Researcher: The target is a ParB/Sulfiredoxin domain-containing protein from Erysipelotrichaceae, and the sequence here may be just one domain of it. ParB proteins are best known for helping bacteria segregate their DNA. The starting binder is a nanobody of 121 residues, numbered sequentially along the chain rather than by an antibody scheme.

Target sequence: MINKKVHISKIHFTYVESEALIDSIAKRGVAIAVQVNMHDDYYECVDGNKRLTACKILSLQDKKFEMVPVMIMNDYSKAGSAFWGNTQNKH

Starting binder sequence: QVQLQESGGGLVQAGGSLRLSCAASGRPISEYSMGWYRQAPGKERELVATILIKDIIFYADSVRGRFTIARDNAKNTVYLQMNSLNPEDTAVYYCNARRYPPSDYRVDRYWGQGTQVTVSS

A model of the two together, with the target as the first chain:
Amino acid sequence: MINKKVHISKIHFTYVESEALIDSIAKRGVAIAVQVNMHDDYYECVDGNKRLTACKILSLQDKKFEMVPVMIMNDYSKAGSAFWGNTQNKH
Amino acid sequence: QVQLQESGGGLVQAGGSLRLSCAASGRPISEYSMGWYRQAPGKERELVATILIKDIIFYADSVRGRFTIARDNAKNTVYLQMNSLNPEDTAVYYCNARRYPPSDYRVDRYWGQGTQVTVSS
């Protein structure tokens, strides 16, 4: 599994609030990495809009939430990917 | 610690406009992310618009382009300008304030009592 953190300003996502998830992430952080597709200059959220929304809200008052754990779904070049191979490119 | 009072609701014909106000007391709204939510009969409460601290704004897709949220820190008041209203906008509208201080695990969250908006065709 790749433990990569990406600054939230680089991630395009849909704002979707979950009060319970905001409260949970405030106390414990993000437990499950957000799934993204990597593009040339940004990341696109595939799954995790509620987690990203929570991080965005919390980051306005606590900078530690600016860095979001992600799993890159379209890039097999990362070493140690649990889902696919670990090459630097799409296999 | 924060009290919120909504006003400006009422009956309006389709295509009309209303401006909702949310007057706050107790603490400055500049310290809070402010939001408007609505609940129609038989439906869950849904986000309409929010203005986060640092004035980052988000709208629900159903109201984008028709509604405008704004805050006036000097009057300690948040507004929702609602234009081109249709019957689907009929709901009780609630004001919300929330803050997530870094040194406090408790979320600081408050709700108003709501104001009814009714849009007739």

What does the site on the target look like?

Modeller: It has three parts. A loop carries F13, Y15 and E17. One helix offers E19, I22, D23, A26 and K27, so acids sit beside greasy residues. Another stretch, mostly helical, supplies K56, I57, L58, L60, Q61, D62, K64 and F65. All the structures and all the verdicts on binding here are computed; none is a measurement.

Researcher: And how does the starting binder meet it?

Modeller: In the model, framework residues Y37 and L47 reach the target's E17 and Y15. CDR2 lies over Y15, I57, L60 and Q61. CDR3 puts Y100 among I22, I57 and L58, and sets R98 and R109 opposite the acids. This design is the first parent.

Researcher: Round 1 takes two CDR3 residues, R98A and Y100Q. In the parent, R98 forms a salt bridge with target E17, while Y100 rests on I22, I57 and L58 and its backbone hydrogen-bonds to Q61. If both edits went into the binder, would the complex be more or less stable?

Modeller: Much less stable, by prediction, so the parent stays. The model can't place the variant reliably, so there are no new contacts to read. A likely reason is that alanine has no charge to offer E17 and glutamine no aromatic ring for the greasy patch.

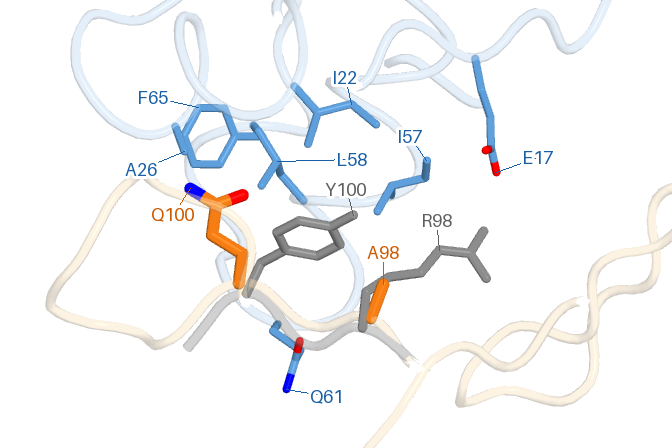
Close-up of R98A and Y100Q laid onto the earlier design's pose, with the old side chains in gray, the new ones in orange and target residues, including E17, I22, I57 and L58, in blue. The close-ups each come from a single predicted structure, whose polar contacts are dashed; a bond that most other predictions lack is treated as absent in the text.

Researcher: Round 2 pairs L52V in CDR2 with V107I in CDR3. L52 sits against target I57 and L60, and V107 against D23. Does the pair reduce the binder's affinity for the target?

Modeller: Yes, predicted affinity falls sharply, and the parent is kept. Again the pose is too uncertain to give contacts. Both edits swap one greasy side chain for another of similar size, so the drop is hard to explain. Valine's shorter reach at 52 is one possibility.

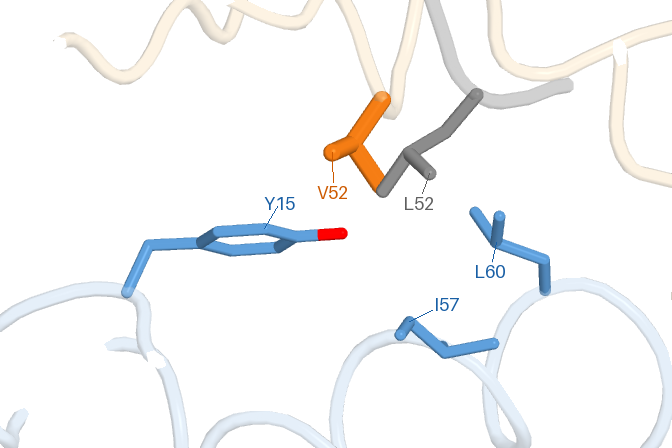
Close-up of L52V, with target residues Y15, I57 and L60.

Researcher: Round 3 is F58Y in CDR2 with D104T in CDR3. F58 lies on target Y15, and D104 has no lasting contact. Does this pair confer improved recognition of the target?

Modeller: Yes, predicted recognition improves, and both edits carry forward into a new parent. Y58 still lies on Y15, and T104 touches nothing consistently, so the contacts don't account for the gain. Removing a negative charge from a loop that faces an acidic helix may help.

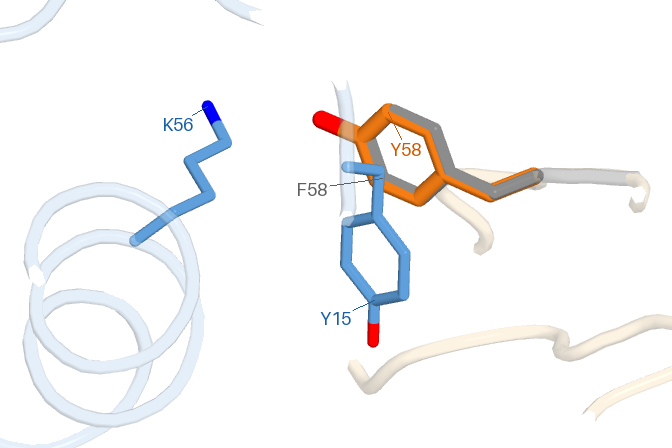
Close-up of F58Y, with target residues Y15 and K56.

Researcher: Round 4 tries T50Y in CDR2 and R99H in CDR3. T50 rests on target Y15, and R99 only grazes Q61. Do these edits improve or worsen binding?

Modeller: They worsen it, the model predicts, so the parent is unchanged. Y50 now has only slight contact with Y15 and E17. H99 gains a hydrogen bond to Q61, but Y100 leaves I22 and I57 for A26, Q61 and D62. Perhaps the bulky ring at 50 is a poor fit where a small threonine sat.

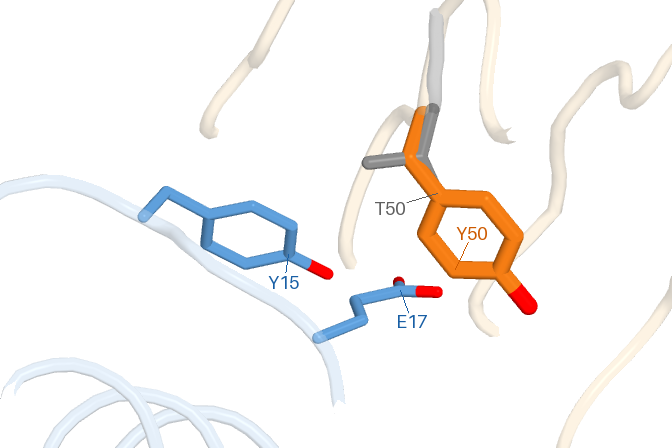
Close-up of T50Y, with target residues Y15 and E17.

Researcher: Round 5 returns to position 50 with T50M, alongside Y100G. T50 sits on target Y15; Y100 covers I22, I57 and L58 and has its backbone bond to Q61. Explain how this changes binding.

Modeller: It badly erodes predicted binding, and the parent stands. No dependable pose emerges. Glycine has no side chain to cover the greasy patch, which probably matters, though the share owed to T50M can't be separated.

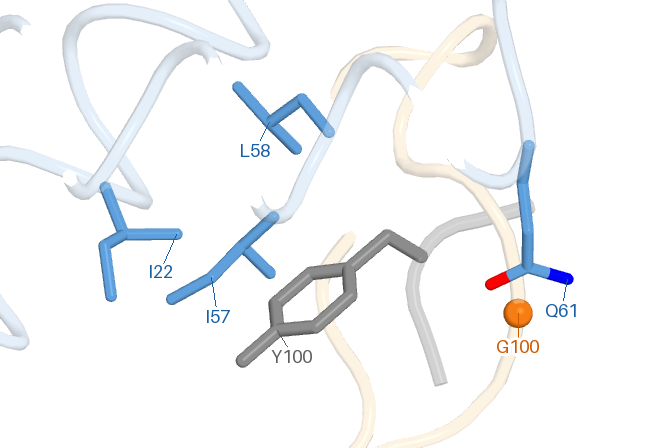
Close-up of Y100G laid onto the earlier design's pose, with target residues I22, I57, L58 and Q61.

Researcher: Round 6 stays in CDR3 with P102K and R109Y. P102 touches target Q61 and D62. R109 lies along E19 and forms salt bridges with E19 and D23. With both edits in, is the complex more or less stable?

Modeller: Less stable, according to the prediction, so neither edit is kept. K102 rests on D62 but loses Q61, and Y109 still leans on E19 without any salt bridge. The likely cost is the lost positive charge at 109, which tyrosine can't replace.

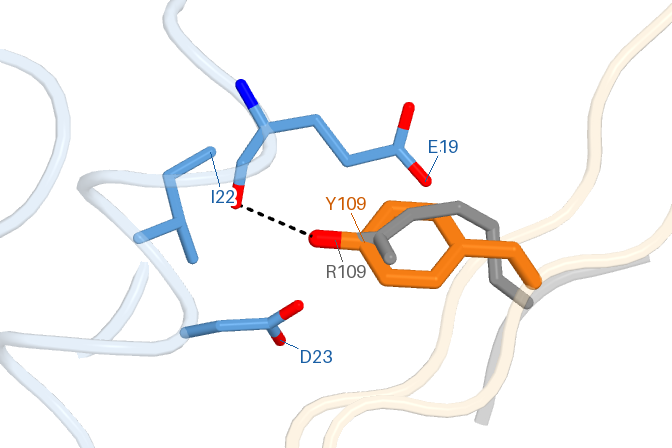
Close-up of R109Y, with target residues E19, I22 and D23.

Researcher: Round 7 combines I53L in CDR2 with Y105K in CDR3. I53 sits on target Q61, and Y105 on A26 and K27. Is the binder's affinity reduced?

Modeller: No, predicted affinity rises by a large margin, and both edits join the parent. L53 now covers L60 as well as Q61. K105 makes no lasting contact, and I56 lets go of L60. Leucine's added greasy contact with L60 may contribute, but the pair was tested together.

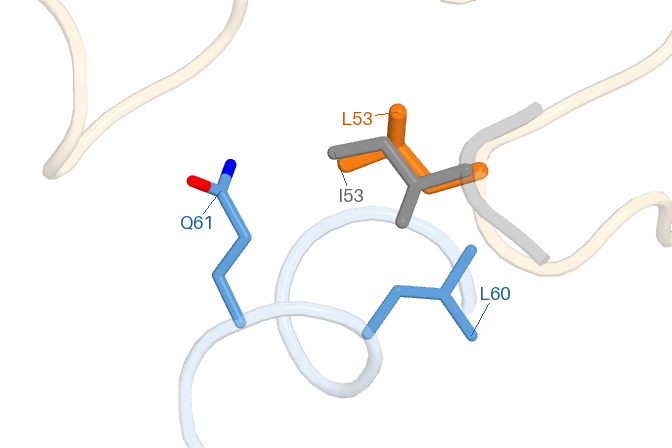
Close-up of I53L, with target residues L60 and Q61.

Researcher: Round 8 is Y100F with V107R, both in CDR3. In the new parent, Y100 hydrogen-bonds to target E17, rests on E17, I22 and I57, and keeps its backbone bond to Q61. V107 lies against E19 and I22, with a backbone hydrogen bond to D23. Is recognition improved?

Modeller: No, predicted recognition is far worse, and the parent holds. F100 keeps I22 and I57 but loses both hydrogen bonds, and R107 finds no stable partner. I56 regains L60 and P102 reaches D23, apparently without making up the loss. Phenylalanine lacks the hydroxyl that tyrosine can offer E17, a plausible part of the cost.

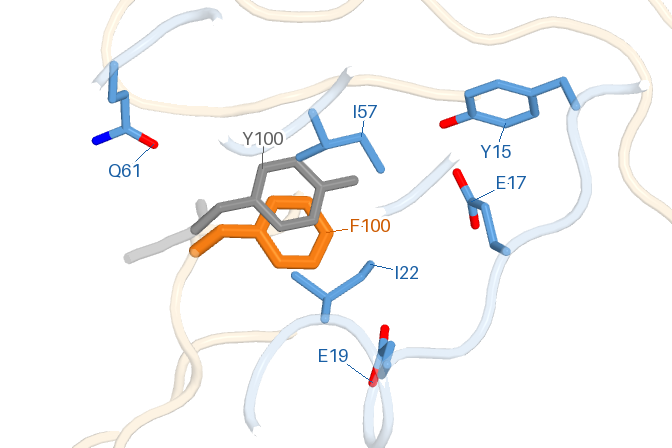
Close-up of Y100F, with target residues including E17, I22, I57 and Q61.

Researcher: Round 9 brings S103G and R109L, again in CDR3. S103 hydrogen-bonds to target Q61, and R109 has a salt bridge with E19. Better or worse binding?

Modeller: Much worse, by prediction, so the parent remains. Neither new residue holds a stable contact. I56 picks up K56 and K105 picks up K27. Leucine carries no charge to pair with E19, which is the simplest explanation.

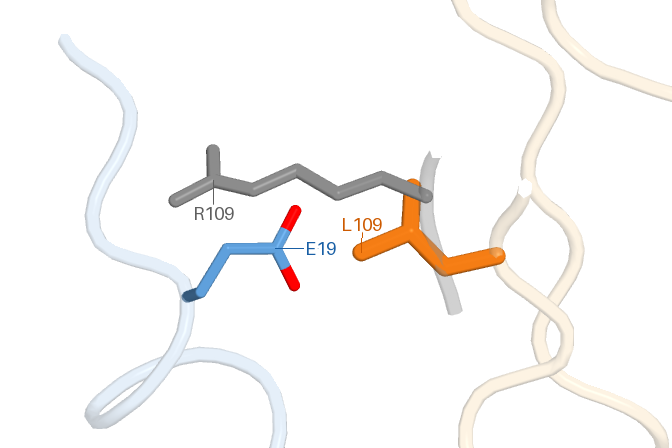
Close-up of R109L, with target residue E19.

Researcher: Round 10 is Y100I and P101L in CDR3. Y100 has its contacts with target E17, I22 and I57 and its backbone bond to Q61, while P101 rests on A26. What happens to binding?

Modeller: Predicted binding stays about as it is, and with no gain the edits are not adopted. I100 moves to L58 and Q61 and keeps the backbone bond, while L101 touches nothing lasting. I56 reaches K56 and L60, and R109's side chain hydrogen-bonds to the backbone of E19. Those gains may offset what tyrosine gave.

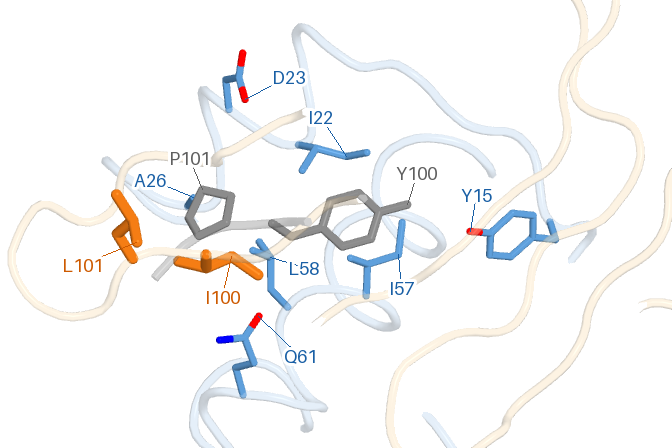
Close-up of Y100I and P101L, with target residues including I22, A26, I57, L58 and Q61.

Researcher: Round 11 puts L53R in CDR2 with Y100V in CDR3. L53 covers target L60 and Q61; Y100 is as in the last round. Is the complex more or less stable?

Modeller: Far less stable, the model predicts, and the parent is kept. Yet R53 still lies on L60 and Q61, and V100 makes the same contacts I100 made. I56 adds K56 and L60, and R98 adds I57. The contacts don't explain the drop. A charged side chain on greasy L60 is one suspect.

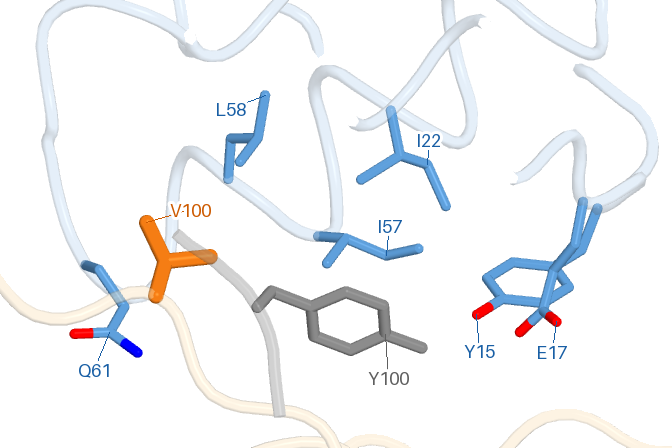
Close-up of Y100V, with target residues including E17, I22, I57, L58 and Q61.

Researcher: Round 12 is R98L with R106D, both in CDR3. R98 forms a salt bridge with target E17, and R106 just brushes D23. Does this pair reduce affinity?

Modeller: Yes, predicted affinity decreases, and the parent stays. L98 only skims I57. D106 forms a new salt bridge with K27, and I56 gains L60. The new charge pair apparently doesn't repay the loss of the one with E17.

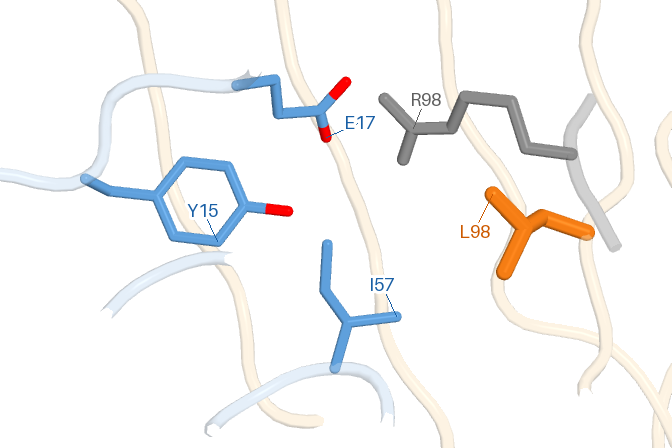
Close-up of R98L, with target residues Y15, E17 and I57.

Researcher: Round 13 edits CDR2 twice, with L52A and Y58W. L52 sits on target Y15 and L60, and Y58 on Y15. Does recognition improve?

Modeller: No, it becomes far worse in the prediction, so the parent is unchanged. W58 gains plenty: contact with Y15, V16 and E17, and a side-chain hydrogen bond to the backbone of Y15. Y37 shifts onto E19 and T50 bonds to E17, but L47 and T50 come off Y15. A52 has only a trace of contact with Y15 and none with L60, probably because alanine is too small.

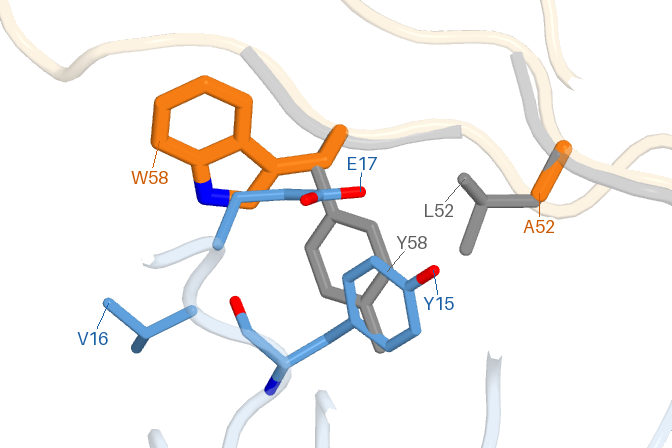
Close-up of L52A and Y58W, with the old binder laid onto the new pose and target residues Y15, V16 and E17.

Researcher: Round 14 pairs L53Y in CDR2 with R109N in CDR3. L53 covers target L60 and Q61, and R109 has its salt bridge with E19. Does that improve or worsen binding?

Modeller: It worsens predicted binding, and the parent stands. Y53 covers the same two residues, N109 hydrogen-bonds to E19, and I56 gains L60. Asparagine is neutral, so a charge pair gives way to an ordinary hydrogen bond, a likely source of the loss.

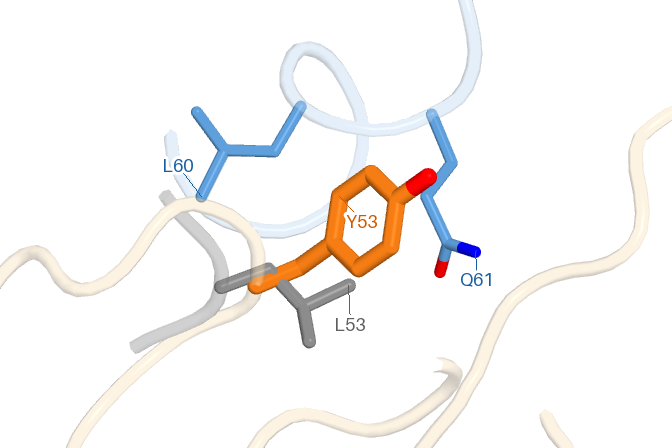
Close-up of L53Y, with target residues L60 and Q61.

Researcher: Round 15 is Y58Q in CDR2, with V107R in CDR3 appearing again. Y58 lies on target Y15; V107 touches E19 and I22 and has its backbone bond to D23. What is the effect, briefly?

Modeller: Predicted binding is heavily eroded, and the parent is retained. The pose can't be trusted, so new contacts are unknown. Glutamine has no aromatic ring to set against Y15, which may be part of it.

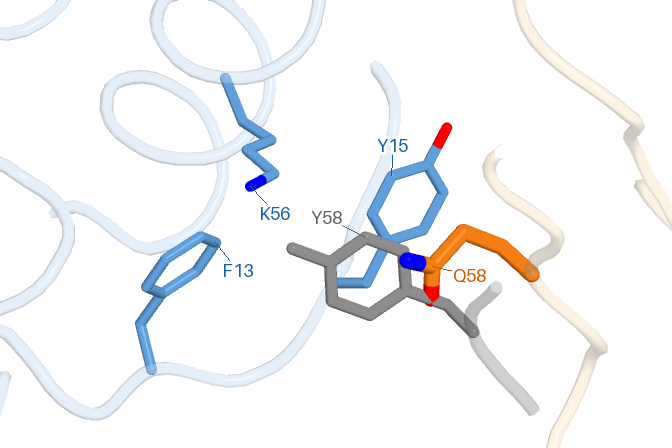
Close-up of Y58Q, with target residues F13, Y15 and K56.

Researcher: Round 16 adds two arginines, Y58R in CDR2 and P102R in CDR3. Y58 rests on target Y15 and P102 on Q61. More stable, or less?

Modeller: Less stable, by prediction, so neither is carried forward. R58 still lies on Y15, and R102 gains a salt bridge with D62 while keeping Q61. I56 also reaches L60, R98 reaches I57, and Y100 reaches Q61. With so many contacts gained, the drop isn't obvious; losing the aromatic ring at 58 is a candidate.

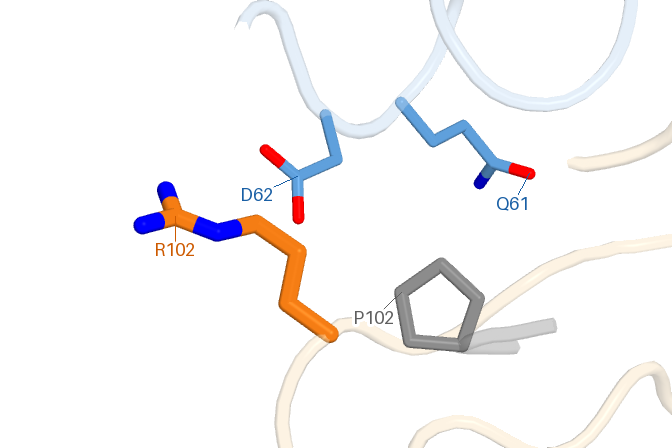
Close-up of P102R, with target residues Q61 and D62.

Researcher: Round 17 is P101N with S103A in CDR3. P101 rests on target A26, and S103 hydrogen-bonds to Q61. Is affinity reduced?

Modeller: No, predicted affinity increases, and both edits enter the parent. Neither new residue touches the target consistently. Instead I56 gains L60, R98 gains I57 and Y100 gains Q61. Those gains may help, but the same three appear in round 16, which loses, so they can't be the whole story.

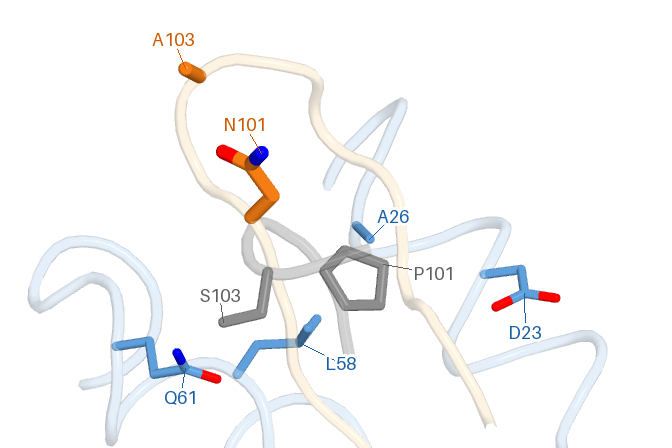
Close-up of P101N and S103A, with target residues D23, A26, L58 and Q61.

Researcher: Which design stands as the overall best?

Modeller: The parent after round 17. It carries I53L, F58Y, P101N, S103A, D104T and Y105K, and it is predicted to bind far better than the starting design.

Final binder sequence: QVQLQESGGGLVQAGGSLRLSCAASGRPISEYSMGWYRQAPGKERELVATILLKDIIYYADSVRGRFTIARDNAKNTVYLQMNSLNPEDTAVYYCNARRYNPATKRVDRYWGQGTQVTVSS

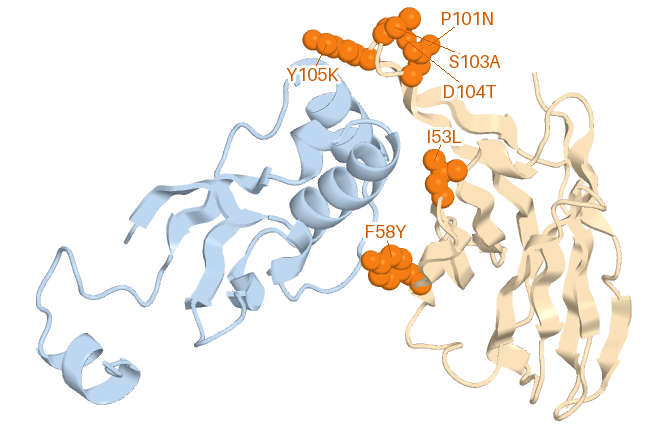
The whole final complex, with the target in pale blue, the binder in pale orange and the side chains that differ from the start as orange spheres.

Researcher: So what does this target want from a binder?

Modeller: The predictions favor three things. First, positive charge facing the acids: arginine at 98 for target E17, and at 109 for E19 and D23. Every replacement tried at either position sits in a losing round, whatever its partner.

Second, a greasy CDR2 surface. They favor leucine at 52 and 53 over L60, and an aromatic at 58 on Y15, with tyrosine in the best design. Position 50 seems to want to stay small, since tyrosine and methionine both lose there.

Third, a large greasy side chain at 100, near I57, L58 and Q61. Tyrosine is the safest choice; isoleucine comes out neutral beside P101L, while glutamine, glycine, phenylalanine and valine all fall in losing rounds.

Researcher: And what should be avoided?

Modeller: Shrinking L52, putting arginine at 53 or 58, and replacing V107, where arginine loses twice and isoleucine once. Chasing D62 with a lysine or arginine at 102 hasn't paid off either. Direct contact at 101 and 103 looks dispensable, given round 17. Every round changes two residues at once, though, so each of these lessons is a lean, not a proof.